The target is a type II toxin-antitoxin system RelE/ParE family toxin from Flavobacterium.

Target sequence: MEVIWTEKAEKTYSKNYEYLVENWSLTIAEKFDEEVLKTIDIISKNPHLGLYNRDFDFSSILVVKQITLFYTVVGGKILLLLFHDNRQKEVKDLF

Starting binder sequence: MLEEEREILEKMKKIHEGLKGDRSEMALFNLSTILEAFGILIKDESVASLLARIKRLIEDRDGDITEEEWEELLEIFAEAIEAYEERIEEEEAQ

The two are predicted to dock like this:
């Protein structure tokens, strides 16, 4: 299936990638990128594997434990919507 | 052909119908996100522009969405759906 990146998906991917470079390492950021490519390949072949949200017609799938990919399937294409950081909003929620 | 456009139109209608009464920050964020995606696929510039107006209304507001902003959002969304449906019907008639 054709895969299209929205502006929001590009920005959130970059934000997560840069966070990993700055706070962990380039090696960890590159592993995240590998998992992103693997996840996109998986949903290209099996777009129904994600958890579907019927109210807004999108699906979600884990890329890594900390980051969820949101996407939608329209016209035989996959549109990447967002790379969401799953860490909770407050420091106490992280622990 | 028009199969993709019909699919997008039906998704827009479903989302619009489901929005009634839910103006939460999460609902507004989800709406802005999915309409950005539809705007990429929609070839009609006037329809895509209407969707972009909804995204801007959501993202540029100060604080909680007001009743006036909410009514405007729903009107623009209805206008986009009607315009897109008319466009598709005209193309199907040719």
């Amino acid at each position: 299936m054709e895969v299209i990146w929205t502006e929001k998906a590009e920005k959130t991917y970059s934000k997560n990638y840069e966070y990993l470079v700055e706070n962990w390492s380039l090696t960890i950021a590159e592993k995240f990128d590998e998992e992103v490519l693997k996840t996109i390949d998986i949903i290209s072949k099996n777009p129904h594997l994600g958890l579907y949200n019927r109210d807004f017609d999108f699906s979600s799938i884990l890329v890594v434990k900390q980051i969820t990919l949101f996407y939608t399937v329209v016209g035989g294409k996959i549109l990447l919507l967002l790379f969401h950081d799953n860490r909770q909003k407050e420091v106490k929620d992280l622990f | 052909m028009l199969e993709e456009e019909r699919e997008i139109l039906e998704k827009m209608k479903k989302i619009h119908e489901g929005l009634k009464g839910d103006r939460s920050e999460m609902a507004l964020f989800n709406l802005s996100t999915i309409l950005e995606a539809f705007g990429i696929l929609i070839k009609d510039e006037s329809v895509a522009s209407l969707l972009a107006r909804i995204k801007r209304l959501i993202e540029d507001r100060d604080g909680d969405i007001t009743e006036e902003e909410w009514e405007e959002l729903l009107e623009i969304f209805a206008e986009a759906i009607e315009a897109y449906e008319e466009r598709i019907e005209e193309e199907e008639a040719q």

All structures and outcomes here are computed, so better and worse refer to predictions and never to measured affinities.

## Variant 1: positions 36 and 55

Mutating the binder's Glu36 to Lys and Lys55 to Met is predicted to impair binding severely, so the starting design remains the baseline for comparison. Glu36, in helix 2, hydrogen-bonds to the backbone of target Glu7 and Lys8, while Lys55, in helix 3, has no consistent contact. The variant cannot be placed reliably on the target. Losing those hydrogen bonds is the likelier cause, though the mutations are not tested separately.

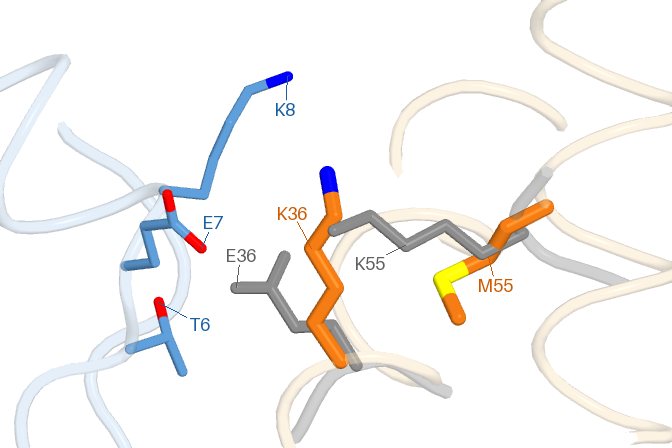
Glu36 to Lys and Lys55 to Met, shown with target Thr6, Glu7 and Lys8; in close-ups, old side chains are gray, new ones orange and target residues blue. Each close-up shows one of several predicted models, with close polar atoms joined by dashes; the discussion ignores those that don't recur across predictions.

## Variant 2: positions 36 and 37

With Glu36 to Tyr and Ala37 to Leu, the binder scores far below the baseline, and both mutations are dropped. Again no convincing binding mode emerges. Tyrosine removes the carboxylate that suits the target's backbone, and leucine adds bulk where alanine already meets target Leu79. Either could be responsible.

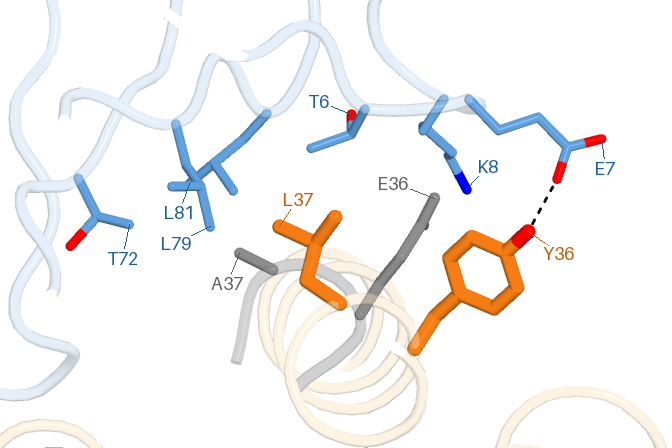
Glu36 to Tyr and Ala37 to Leu, with target Thr6, Glu7, Lys8, Thr72, Leu79 and Leu81.

## Variant 3: position 34

Ile34 to Met is predicted to bind better and becomes the baseline. From helix 2, isoleucine rests on target Thr72; methionine keeps that contact and also reaches Phe58 and Leu81. A longer, unbranched side chain seems to fit these hydrophobic strands more fully. Nearby, binder Glu25 gains contact with target Val91, and binder Phe29 with target Leu94 and Phe95.

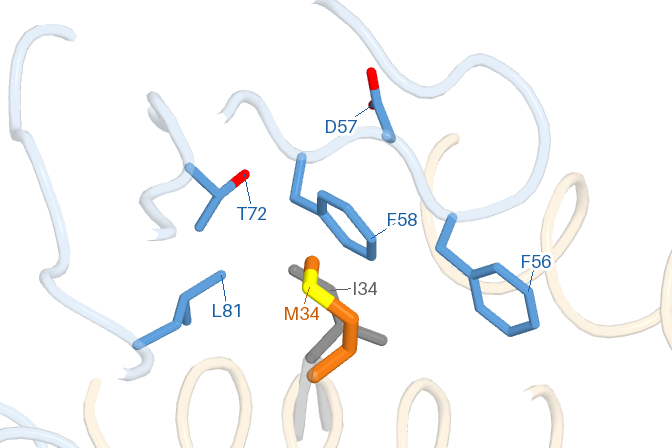
Ile34 to Met, with target Phe58, Thr72 and Leu81.

## Variant 4: position 33

Changing Thr33 to Met makes the modelled interaction stronger, and the mutation is carried forward. Threonine hydrogen-bonds to target Lys8 and lies against Lys8 and Leu81. Methionine gives up the lysine and settles among target Phe58, Phe70, Leu81 and Leu82. Burying a flexible nonpolar side chain in that cluster is apparently worth more than the hydrogen bond.

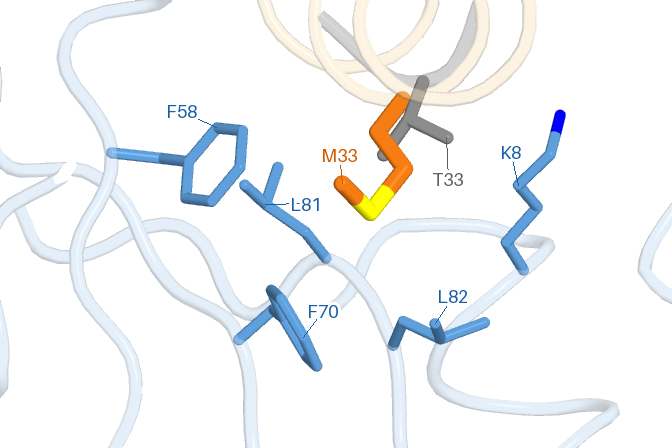
Thr33 to Met, with target Lys8, Phe58, Phe70, Leu81 and Leu82.

## Variant 5: position 11

Lys11 to Arg scores about level with the baseline and is not adopted. This helix 1 lysine forms a salt bridge with target Asp57, hydrogen-bonds to Thr72 and the Val73 backbone, and lies against Asp57 and Val74. Arginine preserves the polar contacts and adds a bond to the Asp57 backbone, but loses the packing. Binder Met34 gains target Phe56, while binder Leu19 loses it and binder Lys14 loses its bond to target Tyr52. The changes may simply cancel.

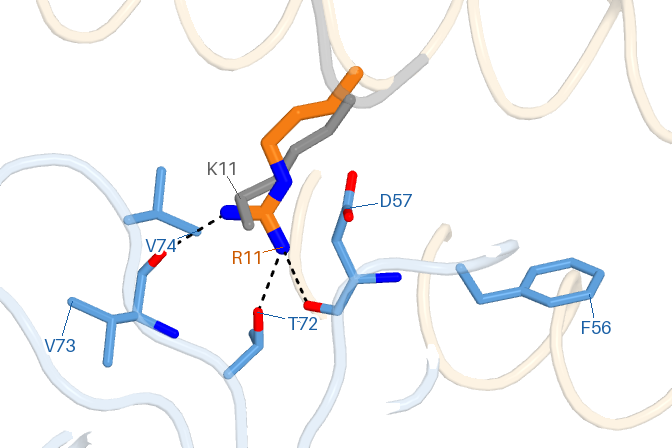
Lys11 to Arg, with target Asp57, Thr72, Val73 and Val74.

## Variant 6: position 28

Leu28 to Ala leaves predicted binding essentially unchanged, so leucine stays. Either side chain only grazes target Phe95, suggesting that this helix 2 position contributes little to the interface.

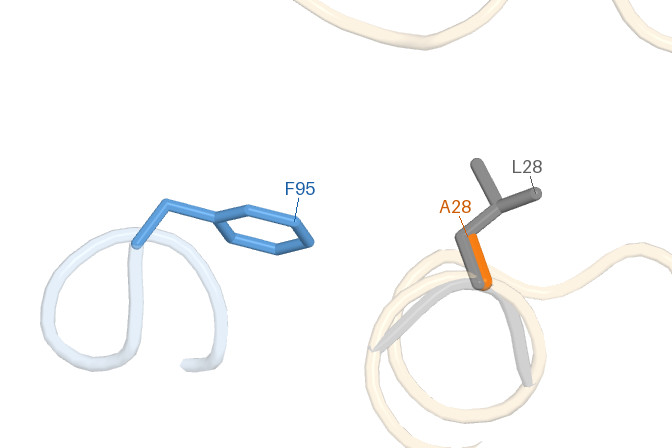
Leu28 to Ala, with target Phe95.

## Variant 7: position 41

Leu41 to Thr is expected to reduce affinity and is rejected. Leucine, in helix 2, covers target Val74 and Leu79, whereas the shorter, more polar threonine just brushes Leu79. Binder Ala37 also loses Leu79, and binder Glu4 gains contact with target Val74 but loses its salt bridge to Lys77. This patch appears to need a full-sized hydrophobic partner.

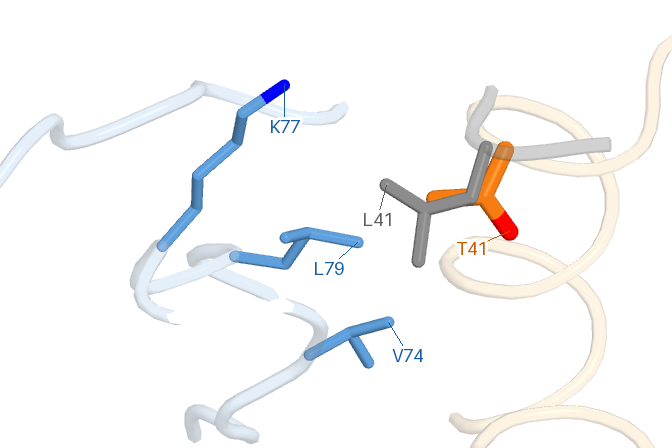
Leu41 to Thr, with target Val74, Lys77 and Leu79.

## Variant 8: position 4

When Glu4 is mutated to Lys, the modelled interaction gets weaker, and the baseline stands. Both residues, near the start of helix 1, touch target Gly75. But glutamate pairs with target Lys77, while lysine sets a positive charge beside it. Trading attraction for repulsion probably explains the drop, although binder Ala37 also loses contact with target Leu79.

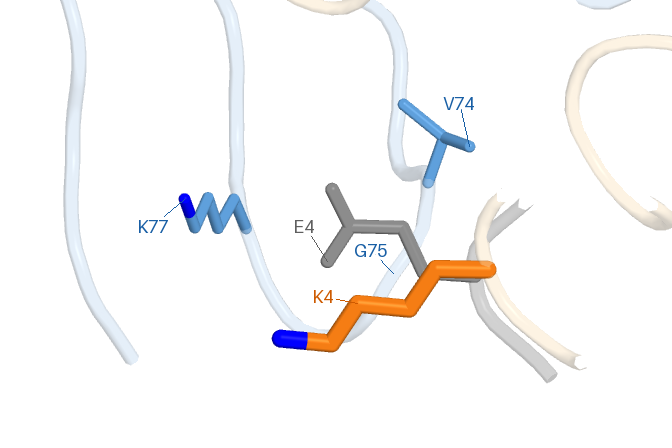
Glu4 to Lys, with target Val74, Gly75 and Lys77.

## Variant 9: position 40

Ile40 to Asn is predicted to bind far worse and is discarded. Isoleucine sits against target Ile4 and Thr6; asparagine makes only glancing contact with Thr6 and Glu7. Binder Glu36 loses its packing on target Thr6 and its bond to the Lys8 backbone, and binder Glu25 leaves target Val91. The hydrophobic side chain may therefore help seat helix 2 as a whole.

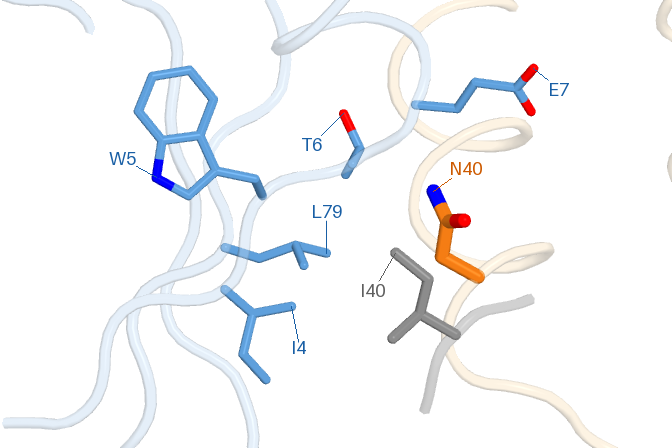
Ile40 to Asn, with target Ile4, Thr6, Glu7 and Leu79.

## Variant 10: positions 29 and 37

Phe29 to Ile together with Ala37 to Tyr scores far below the baseline, and neither is kept. The model finds no reliable arrangement of the complex. Isoleucine replaces a ring that spans target Leu82, Leu94 and Phe95, while tyrosine may crowd target Leu79. Both variants that enlarge Ala37 fare badly, which hints at tight space, but each carries a second mutation.

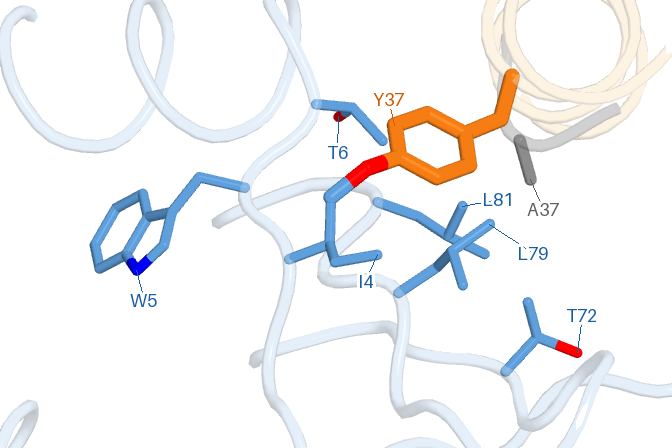
Ala37 to Tyr, with target Ile4, Thr6, Thr72, Leu79 and Leu81.

## Variant 11: positions 7 and 62

Mutating the binder's Glu7 to Leu and Asp62 to Gly is expected to enhance affinity, and the pair becomes part of the baseline. In helix 1, leucine loses glutamate's hydrogen bond to the target Gly75 backbone but keeps contact with Val74, a natural partner for a nonpolar residue. In a binder loop, Gly62 lightly touches target Phe95, where aspartate had no lasting contact. Binder Glu4 gains packing against target Lys77, and binder Ile8 leaves target Val74. Neither mutation can be credited alone.

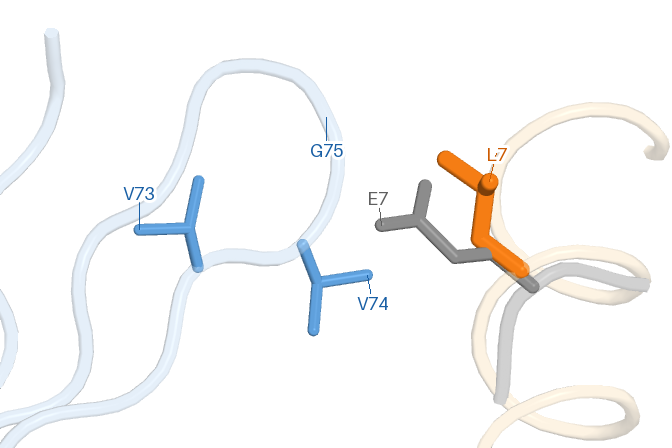
Binder Glu7 to Leu, with target Val73, Val74 and Gly75.

## Variant 12: positions 11 and 27

Combining Lys11 to Arg with Ala27 to Asn is predicted to impair binding, so both are set aside. Asn27, in helix 2, meets target Phe56 more closely than alanine does. Arg11, however, loses the salt bridge and backbone bond to target Asp57, along with the Val74 contact. Binder Lys14 also trades target Tyr52 and Asp57 for the Arg54 backbone. Disturbing this polar network may be the cost, but the two mutations are confounded.

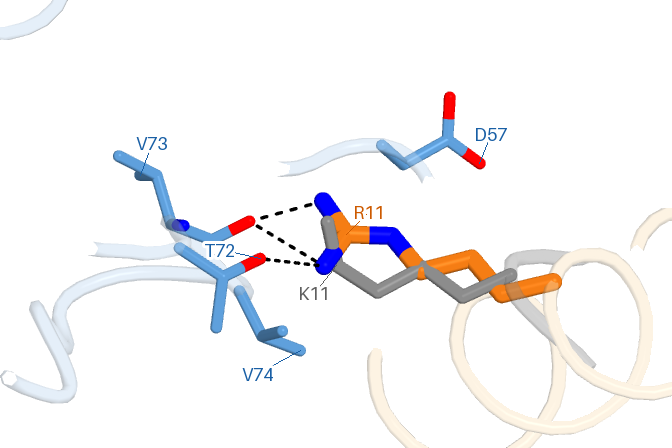
Lys11 to Arg, with target Asp57, Thr72, Val73 and Val74.

## Variant 13: position 11

Lys11 to Arg alone, on the updated baseline, is predicted to bind worse, and lysine is retained. Arginine keeps most of lysine's contacts, including the salt bridge, but misses the target Asp57 backbone. Elsewhere, the binder loses the Lys14 bond to target Tyr52, the Met26 contact with target Val91 and the Glu36 salt bridge to target Lys8. The Tyr52 bond disappears in every arginine variant, including the earlier neutral one, so it cannot be the whole explanation. The cost seems to depend on the surrounding sequence.

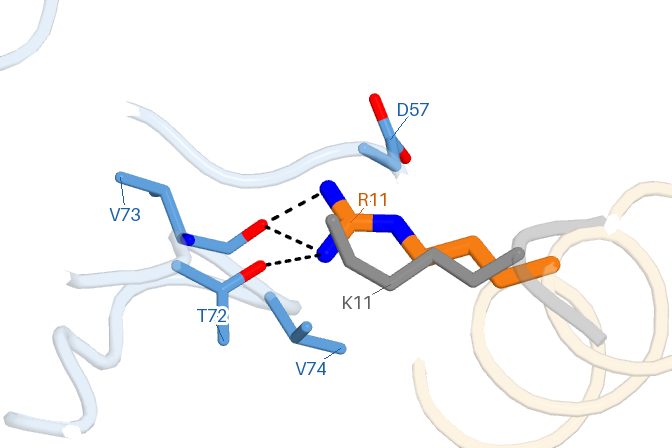
Lys11 to Arg as a single mutation, with target Asp57, Thr72, Val73 and Val74.

## Variant 14: position 63

Gly63 to Ala scores below the baseline and is not kept. This loop glycine skims target Phe95, and alanine has no regular contact. Binder Leu28 gains target Phe95 and binder Ser32 hydrogen-bonds to target Lys8, but binder Glu36 loses its salt bridge to that lysine. The local contacts explain little; the loop may need glycine's backbone freedom.

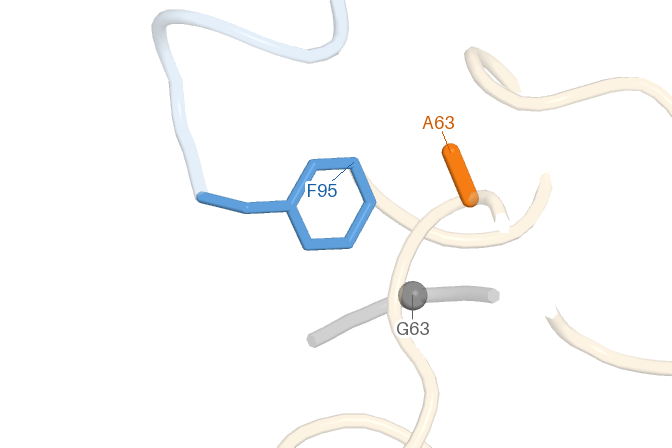
Gly63 to Ala, with target Phe95.

## Variant 15: position 15

With Ile15 to Leu, the modelled interaction gets much weaker, so isoleucine remains. Both isomers reach target Phe56 from helix 1. Binder Ile8 regains target Val74, while binder Lys14 loses target Asp57 and binder Glu36 loses its salt bridge to target Lys8. These shifts do not readily explain so large a drop, though side-chain shape may affect how the helix sits.

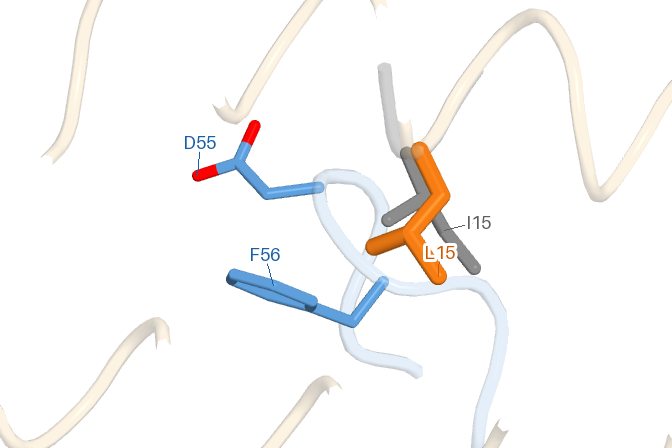
Ile15 to Leu, with target Asp55 and Phe56.

## Variant 16: position 26

Met26 to Leu makes no appreciable difference to predicted affinity and is not carried forward. Both residues contact target Val91 from helix 2, so a nonpolar side chain of roughly this size appears sufficient.

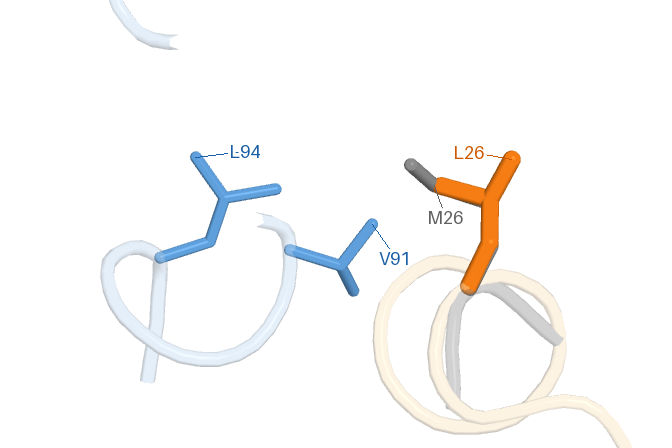
Met26 to Leu, with target Val91 and Leu94.

## Variant 17: position 18

Gly18 to Val scores on a par with the baseline, which stays as it is. Glycine has no persistent contact, whereas valine reaches from helix 1 to Asp55 and Phe56 in a target loop. Binder Lys14 meanwhile loses its packing against target Asp57, perhaps offsetting the added contact.

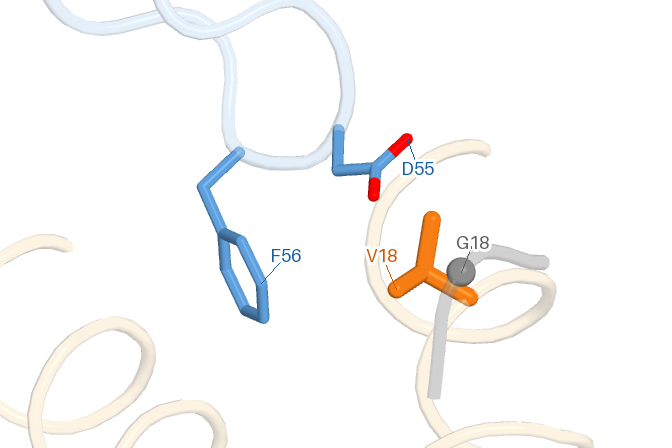
Gly18 to Val, with target Asp55 and Phe56.

## Variant 18: positions 30 and 63

Asn30 to Phe with Gly63 to Ala is expected to reduce affinity, and neither is adopted. Phenylalanine meets target Phe56 and Phe58, just as asparagine does, while Ala63 grazes target Lys92 instead of Phe95. Binder Leu28 gains target Phe95, but binder Glu36 loses its bond to the target Glu7 backbone and its salt bridge to Lys8. Since Gly63 to Ala scores lower by itself, Phe30 cannot be blamed; it simply does not rescue the variant.

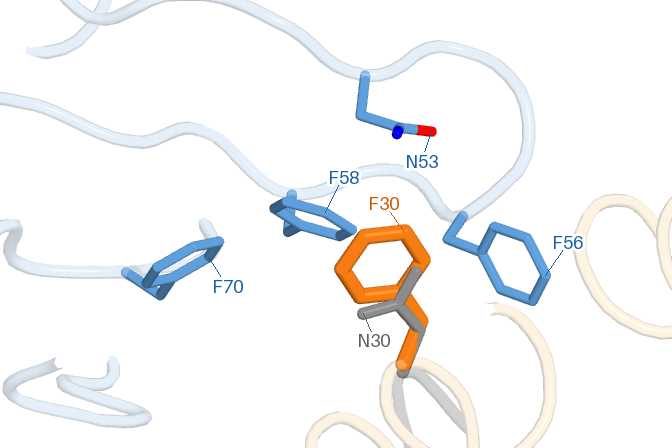
Asn30 to Phe, with target Asn53, Phe56, Phe58 and Phe70.

## What the predictions favor

The best design is variant 11, which carries Glu7 to Leu, Thr33 to Met, Ile34 to Met and Asp62 to Gly. It is predicted to bind far better than the starting design, with a confidently modelled interface.

Final binder sequence: MLEEERLILEKMKKIHEGLKGDRSEMALFNLSMMLEAFGILIKDESVASLLARIKRLIEDRGGDITEEEWEELLEIFAEAIEAYEERIEEEEAQ

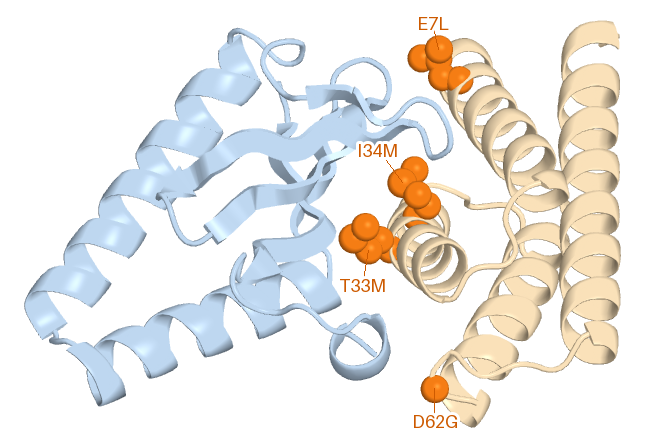
The final complex, with the target pale blue, the binder pale orange and side chains that differ from the start as orange spheres.

The predictions favor a hydrophobic helix 2 laid across the target's strands. Binder positions 33 and 34 suit long, flexible methionines, which together cover target Phe58, Phe70, Thr72, Leu81 and Leu82. Positions 40 and 41 need substantial nonpolar side chains against target Ile4, Thr6, Val74 and Leu79. Keeping an aromatic at 29 and a small residue at 37 looks prudent, though that evidence comes only from paired mutations. On helix 1, position 15 prefers isoleucine against target Phe56, and leucine at 7 is compatible with target Val74.

Around this core, the favored binder places an acidic Glu4 beside target Lys77, Lys11 at target Asp57, and Glu36 at target Lys8 and the adjoining backbone. Positions 18, 26 and 28 tolerate the substitutions tried. The changes to avoid are small polar residues at 40 or 41, a positive charge at 4, and even the conservative swaps of Lys11 to Arg, Ile15 to Leu and Gly63 to Ala.